The target was the CRISPR-associated endoribonuclease Cas2 from Cutibacterium.

Target sequence: MSRQPDEMAYLIAYDIVDDRRRDMVAKVLGGYGNRVQYSVFIVVCTKAALLRLRRKLTGVIDCEEDSILVALLGPDGGADLSVDWIGRSRRVFDDAPVIV

Starting nanobody, numbered sequentially along the chain: DVQLVESGGGLVQAGGSLRLSCAASGFTSSHVVEYWGRQAPGKGREWVSGIIEAINFTAYASSVKGRFTISRDNAKNTLYLQMNNLKPEDTALYYCAKLEIASTSSGSLGVYQYWGQGTQVTVSS

Here is the predicted structure of the unmutated complex.
Amino acid sequence: MSRQPDEMAYLIAYDIVDDRRRDMVAKVLGGYGNRVQYSVFIVVCTKAALLRLRRKLTGVIDCEEDSILVALLGPDGGADLSVDWIGRSRRVFDDAPVIV
Amino acid sequence: DVQLVESGGGLVQAGGSLRLSCAASGFTSSHVVEYWGRQAPGKGREWVSGIIEAINFTAYASSVKGRFTISRDNAKNTLYLQMNNLKPEDTALYYCAKLEIASTSSGSLGVYQYWGQGTQVTVSS
């Protein structure tokens, strides 16, 4: 599929405690992008659309219990992922480079 | 154990072509974002191209668009970067990387990023 010049790719993964809220998050994300695993979506959208998505997700989750990872994929992220969290922050595990 | 091994680098004349390979082993069949980055001498790391095979998505840095092509052979679990019309400014250490989303031992969401050691590409003028 072609993409618009101002669109970026985002990986969005979530850990939602409540079943009802989890279904709601999946429905919201389904309107923006493609599910690639049970709790993982890829969203290709503009920065403005991402801000709207963030507001919508923030309104659905419990910020004390739930976590949504938003990772920018592509040129503006540099070598390392540019990671942001909605709700409760979690650790991102980096593996050391494998040296032969 | 997760392992990424790059190959296919070398010395090439400007205008030439190379195909880089990244062989992967030890990954689960969780969600994987795969990409190529590069690091030129004295410069920071630069994202070059990425692929998300599950949704048939590819993207390229503007500096390489139209010259480089990312692809994947699922049977060999190997990521490729076809580099055409190479320029001296493409000289760099090229590395592949993968992002994996998996459950931690505690059942929480884990986000893992893996890199290879890289393969040197040198483009002479």

All structures and binding effects described here were predicted by computer, not measured.

In terms of predicted binding, N56Y/V111W was a long step backward from the starting design. Binder N56 in CDR2 had only grazed target M1, whereas V111 in CDR3 had rested against target L69 and V92 and shared a backbone hydrogen bond with target F93. The mutant could not be placed reliably on Cas2. Tryptophan may have been too bulky for the valine's site, but neither mutation was tested alone. The starting design remained the parent sequence, the one on which the next mutant was built.

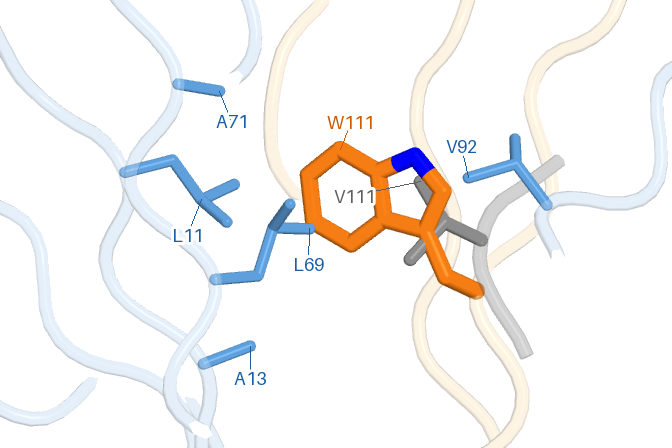
V111W beside target L11, A13, L69, A71 and V92, with the old side chain in gray, the new one in orange and target residues in blue. Throughout, dashed lines are the polar contacts of just the one model drawn; the description keeps to bonds found in a majority of the models.

With F57W, the binder was predicted to grip the target better. The CDR2 phenylalanine had lain against target R3, A9 and V44, of which the tryptophan kept only A9. Elsewhere, binder W47 picked up target G78, while binder A54 lost target V36. These contacts did not readily explain the gain, though the larger indole ring may have covered the surface around the small alanine more effectively. F57W became part of the parent sequence.

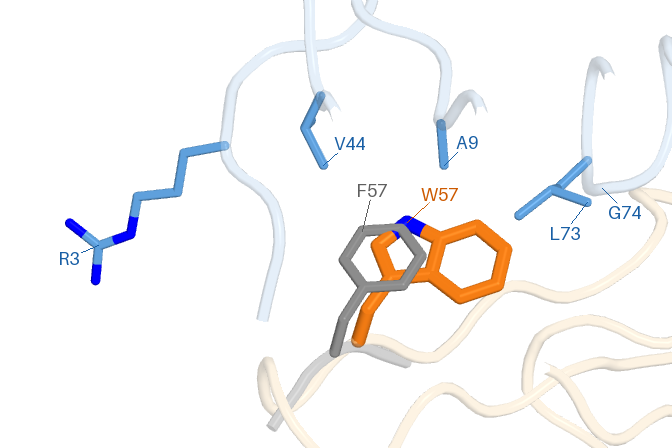
F57W with target R3, A9, V44, L73 and G74.

Introducing L99I gave no real shift in predicted binding. In CDR3, the leucine had touched target L11 and L81, and isoleucine, which branches closer to the backbone, reached only L81. Binder Q117 also gained a contact with target V100. This hydrophobic patch apparently tolerated either shape, and the leucine was kept.

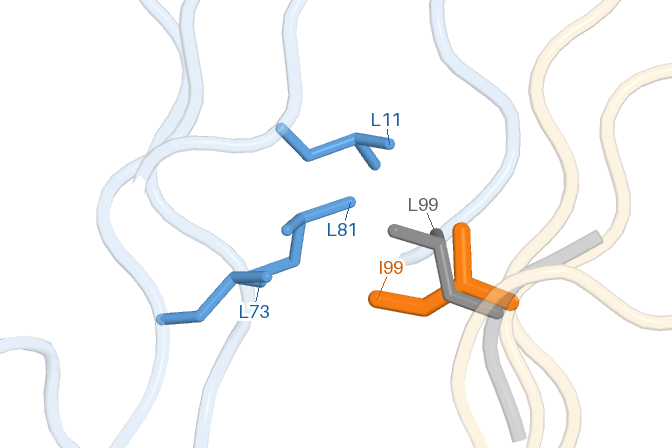
L99I with target L11, L73 and L81.

G107P, applied to the parent sequence, yielded a binder of roughly equivalent predicted affinity. Both glycine and proline at this CDR3 position merely brushed target D15, although the mutant lost the hydrogen bond from binder Y35 to the backbone of target A79. Proline restricts the backbone far more than glycine does, but any stiffening brought no evident net benefit, and it was not adopted.

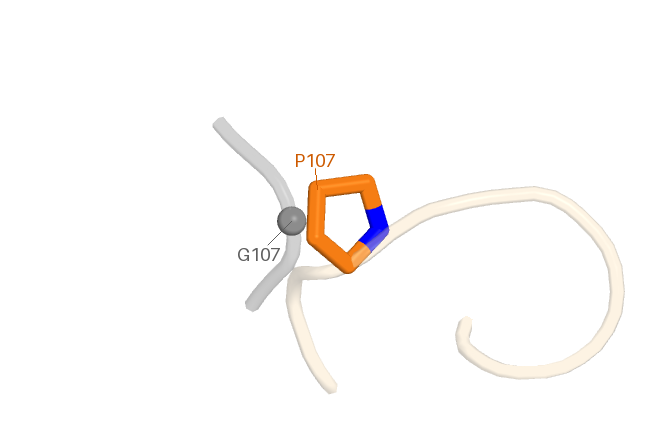
G107P in the binder, with no target residue near enough to be drawn.

Within the binder, the W57S change sharply decreased predicted affinity for the target. The tryptophan had covered target A9, and with serine there was no longer a trustworthy model of the complex. Given that phenylalanine had worked here and tryptophan had done better, the position probably needed a large nonpolar surface that a small hydroxyl side chain could not supply. W57 stayed.

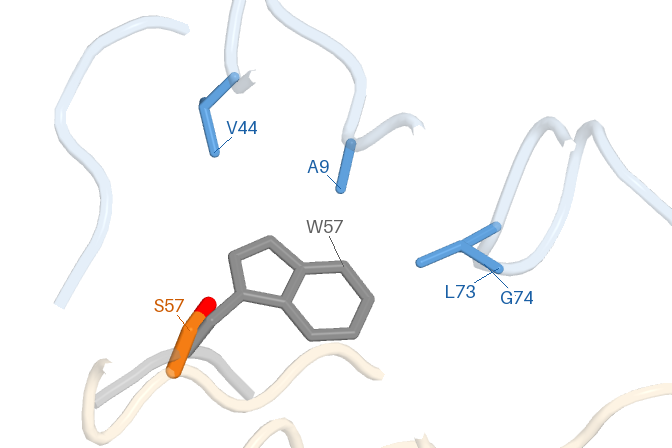
W57S laid onto the earlier design's pose, with target A9, V44, L73 and G74.

The sequence containing V33Y was predicted to bind the target much more tightly. Valine at this CDR1 position had leaned on target L73. Tyrosine preserved that contact and added a hydrogen bond to the backbone of target G74, while binder I52 also settled against L73. The likely advantage was that the ring maintained nonpolar packing while carrying a hydroxyl to a backbone group, something valine cannot do. V33Y joined F57W in the parent sequence.

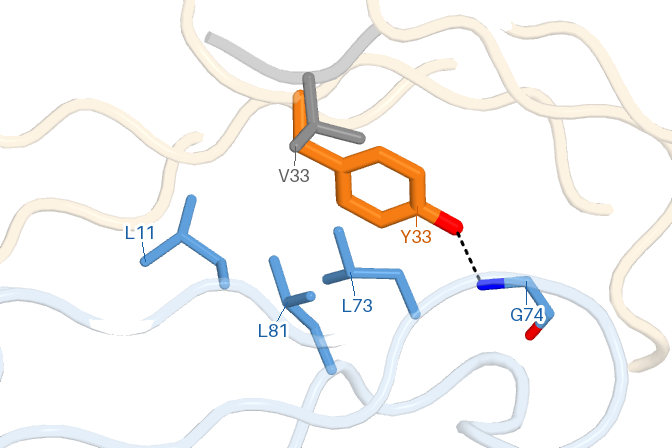
V33Y with target L11, L73, G74 and L81.

In terms of computed binding, I101L/Q113K was neither a gain nor a loss. In CDR3, the leucine at 101 kept the isoleucine's contact with target V40 but traded target L11 for Q37. Binder Q113 had only skimmed target L81 in the parent sequence, and lysine sat more firmly against it, presumably through its long hydrocarbon stem. The effects may have been small or may have cancelled, and neither mutation was retained.

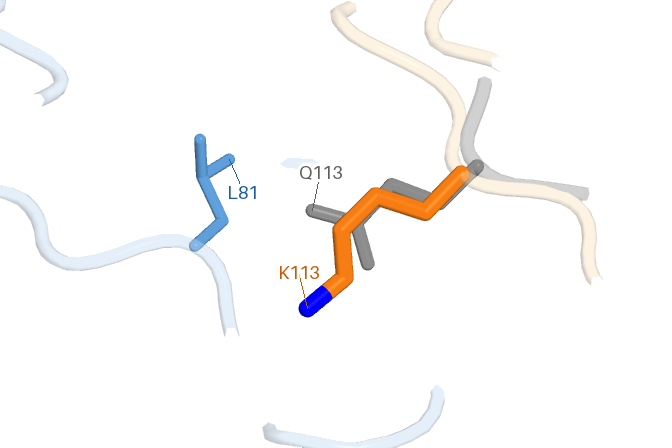
Q113K beside target L81, with the old binder laid onto the new pose.

With A59V/E100W, the modelled binder gripped the target worse. In CDR2, valine turned the alanine's glancing contact with target P75 into proper packing, while CDR3 position 100 made no lasting target contact as either glutamate or tryptophan. Binder L109 and W115 also gained contacts with target A13 and A79, respectively. The contacts therefore did not explain the decline. Replacing a charge with a bulky ring might have disturbed CDR3, but the mutations were not separated, and both were dropped.

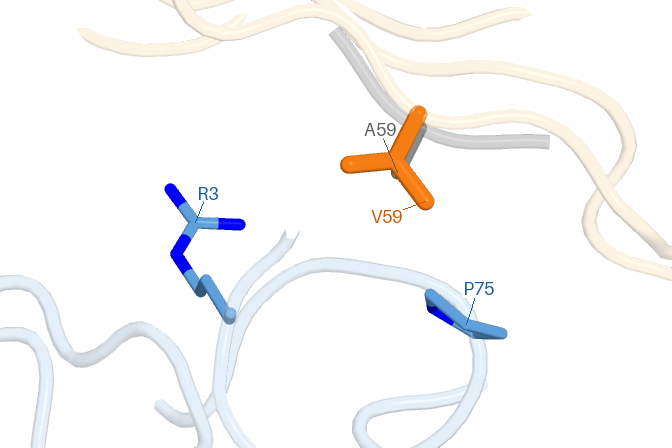
A59V with target R3 and P75.

Introducing L109I/Q113N left predicted binding about where it was. In CDR3, L109 had made only faint contact with target A13 and Y14, whereas isoleucine nestled against both and reached target D15 and W85. Asparagine at 113 stayed at the fringe of target L81, as glutamine had. The binder also shifted on the target, and its V32 met target Q37. This broader contact brought no net advantage, so the parent sequence was unchanged.

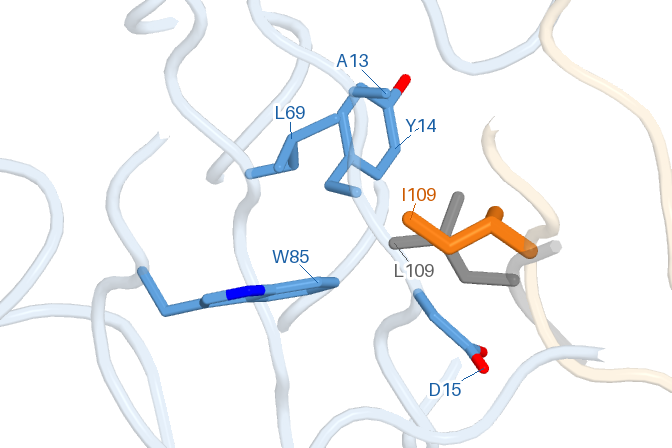
L109I with target A13, Y14, D15, L69 and W85.

Y33P/K98L, applied to this binder, yielded a far looser predicted complex. Proline at 33 still touched target L73 and added L11, but the tyrosine's hydrogen bond to target G74 disappeared. Position 98 in CDR3 had no persistent target contact before or after. The pose moved, with binder H31 meeting target V36 and binder W47 hydrogen bonding to the backbone of target L73. Losing the tyrosine was a plausible cause, given its earlier benefit, although either mutation could also have distorted its loop. Both were discarded.

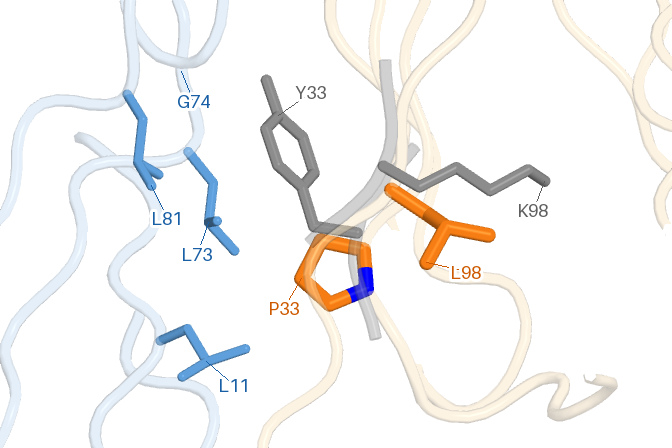
Y33P/K98L with target L11, L73, G74 and L81.

Within the binder, the L99F change did not appreciably alter predicted affinity. The leucine at this stage rested on target L81, and the larger ring spread across target L11, L69, L81 and V83. Binder L109 gained target A13, while binder Q113 packed against target D94 and binder W115 hydrogen bonded to it. Leucine, isoleucine and phenylalanine had now performed alike, suggesting that the exact hydrophobic shape mattered little here. L99 was left in place.

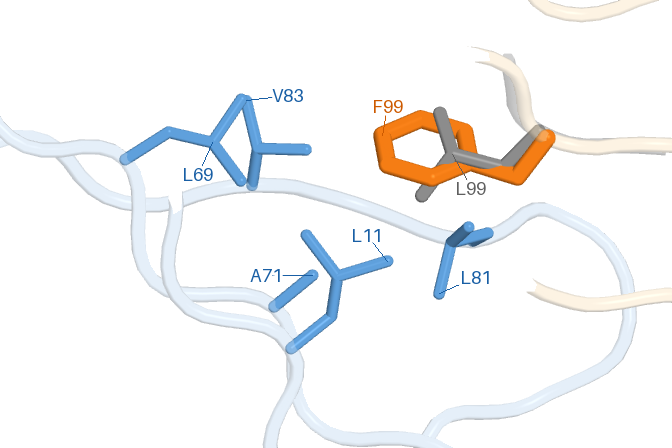
L99F with target L11, L69, A71, L81 and V83.

The sequence containing A102L/S105G bound the target with essentially unchanged tightness in the predictions. Neither CDR3 position had engaged Cas2 consistently, and leucine at 102 still did not. Glycine at 105 formed a backbone hydrogen bond to target R22, and binder L109 again picked up target A13. The cost of ordering a more flexible loop may have offset the new bond. These mutations were not carried forward.

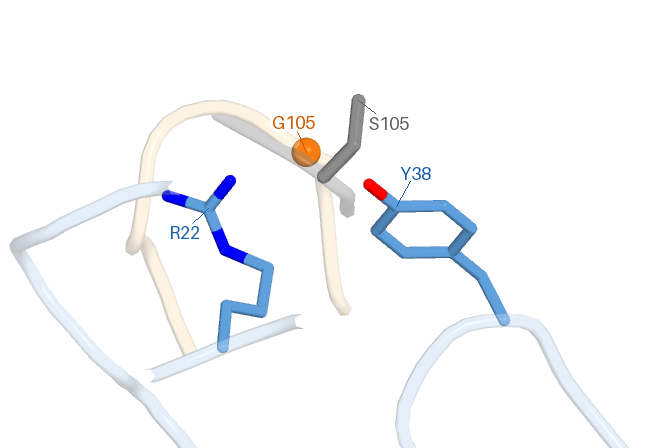
S105G with target R22 and Y38.

For predicted binding, I101F was a step backward from the parent sequence. Phenylalanine retained the isoleucine's contacts with target L11 and V40 and added A13. Binder V32 and L109 gained packing against target Q37 and A13, respectively, and binder S108 hydrogen bonded to target D15. None of that accounted for the loss. Since leucine had been tolerated in a double mutant, this site may have suited an aliphatic side chain better than a rigid ring. I101 stayed.

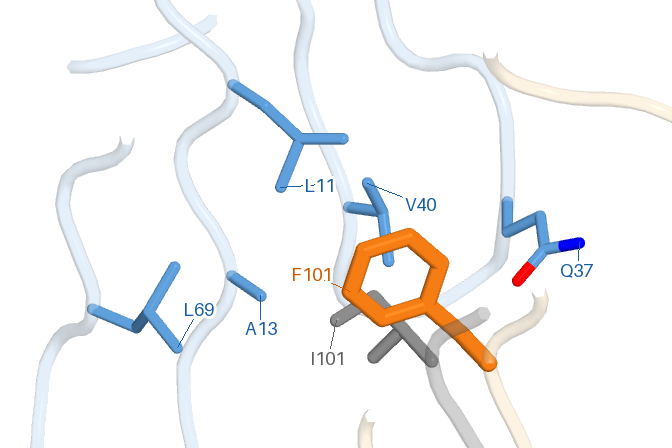
I101F with target L11, A13, Q37, V40 and L69.

With S29Y, the binder was expected to grip the target about the same. Neither serine nor tyrosine at this CDR1 position held a stable contact with Cas2, so the added ring probably had no surface to bury itself against. The parent sequence kept its serine.

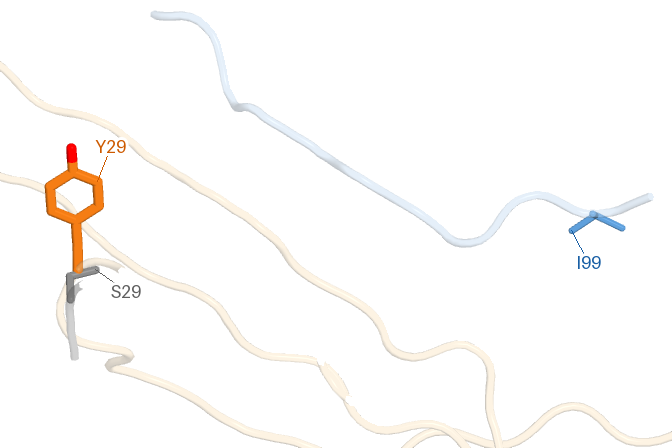
S29Y with target I99.

Introducing S108R produced no clear shift in computed binding. The CDR3 serine had lacked a regular partner, whereas arginine formed a salt bridge with target D15, lay against target I99 and hydrogen bonded to the backbone of target V100. It also approached the positively charged target R90, and binder I52 lost its contact with target L73. Repulsion and lost packing may have cancelled the new interactions, and the mutation was set aside.

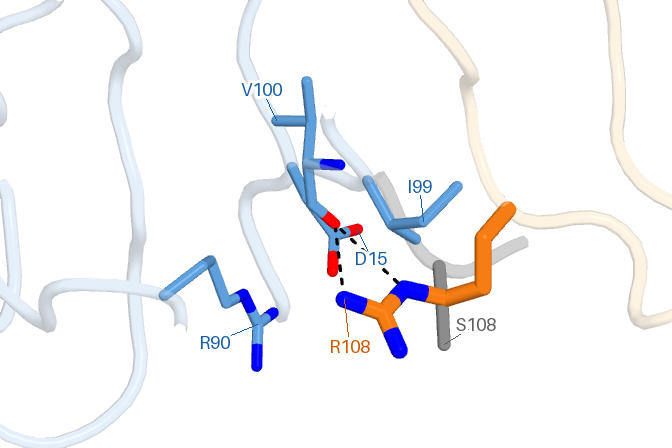
S108R with target D15, R90, I99 and V100.

H31F/Y35W, applied to the parent sequence, yielded a tighter predicted binder. In CDR1, position 31 made no sustained target contact as histidine or phenylalanine. Tryptophan at 35 preserved the tyrosine's hydrogen bond to the backbone of target A79, while its packing moved from A79 to target L81. Binder V32 and L109 also gained target Q37 and A13, respectively. An indole can donate a hydrogen bond while covering a leucine, which made Y35W the likelier contributor, but no mutant isolated it. Both mutations were kept.

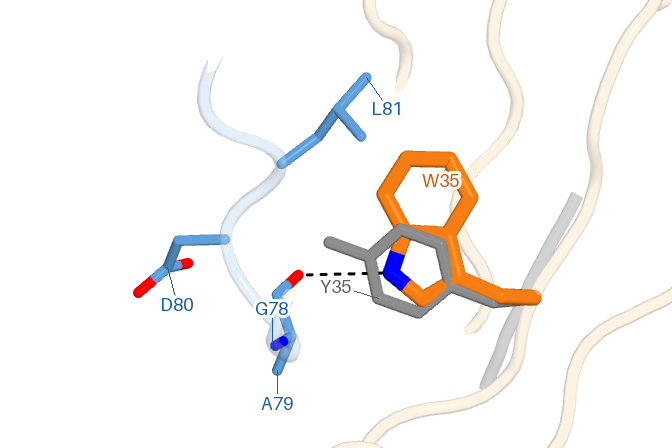
Y35W with target G78, A79, D80 and L81.

The best design overall carried H31F/V33Y/Y35W/F57W. It had a confidently modelled interface and was predicted to bind far better than the starting nanobody.

Final sequence: DVQLVESGGGLVQAGGSLRLSCAASGFTSSFVYEWWGRQAPGKGREWVSGIIEAINWTAYASSVKGRFTISRDNAKNTLYLQMNNLKPEDTALYYCAKLEIASTSSGSLGVYQYWGQGTQVTVSS

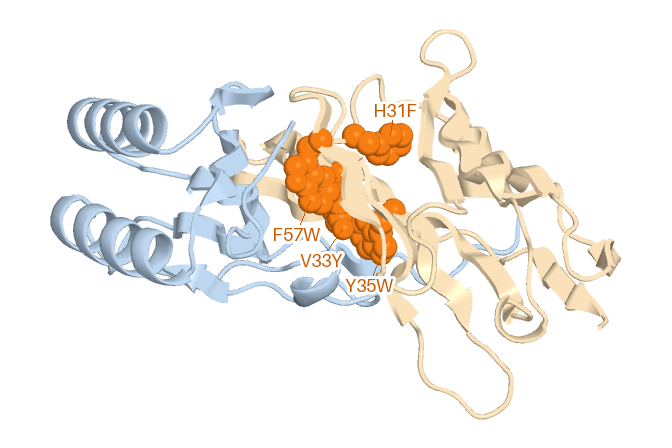
The whole final complex, with the target in pale blue, the binder in pale orange and the side chains that differ from the start as orange spheres.

Against this target, the predictions favored aromatic side chains that combined nonpolar packing with hydrogen bonds to the Cas2 backbone. The clearest case was binder Y33 at target L73 and G74, followed by binder W35 at target A79 and L81, which was tested only alongside F31. They also favored a large aromatic at binder position 57, preferably tryptophan, over target A9.

The final model relied on aliphatic packing as well: binder I52 and I55 against target I42, binder L99 and I101 around target L11, and binder V111 against target L69 and V92. Binder V111 and Q113 paired with the target backbone in the F93 to D95 stretch, while the nanobody's framework added W47, W115 and a salt bridge from R45 to target D80.

The predictions disfavored serine at binder position 57 and phenylalanine at 101, along with the pairs N56Y/V111W, Y33P/K98L and A59V/E100W. Extra contacts from binder positions 99, 105, 108 and 109 came with no net gain, so the favored approach was to preserve the existing CDR3 and fit aromatics at the contacting positions of CDR1 and CDR2.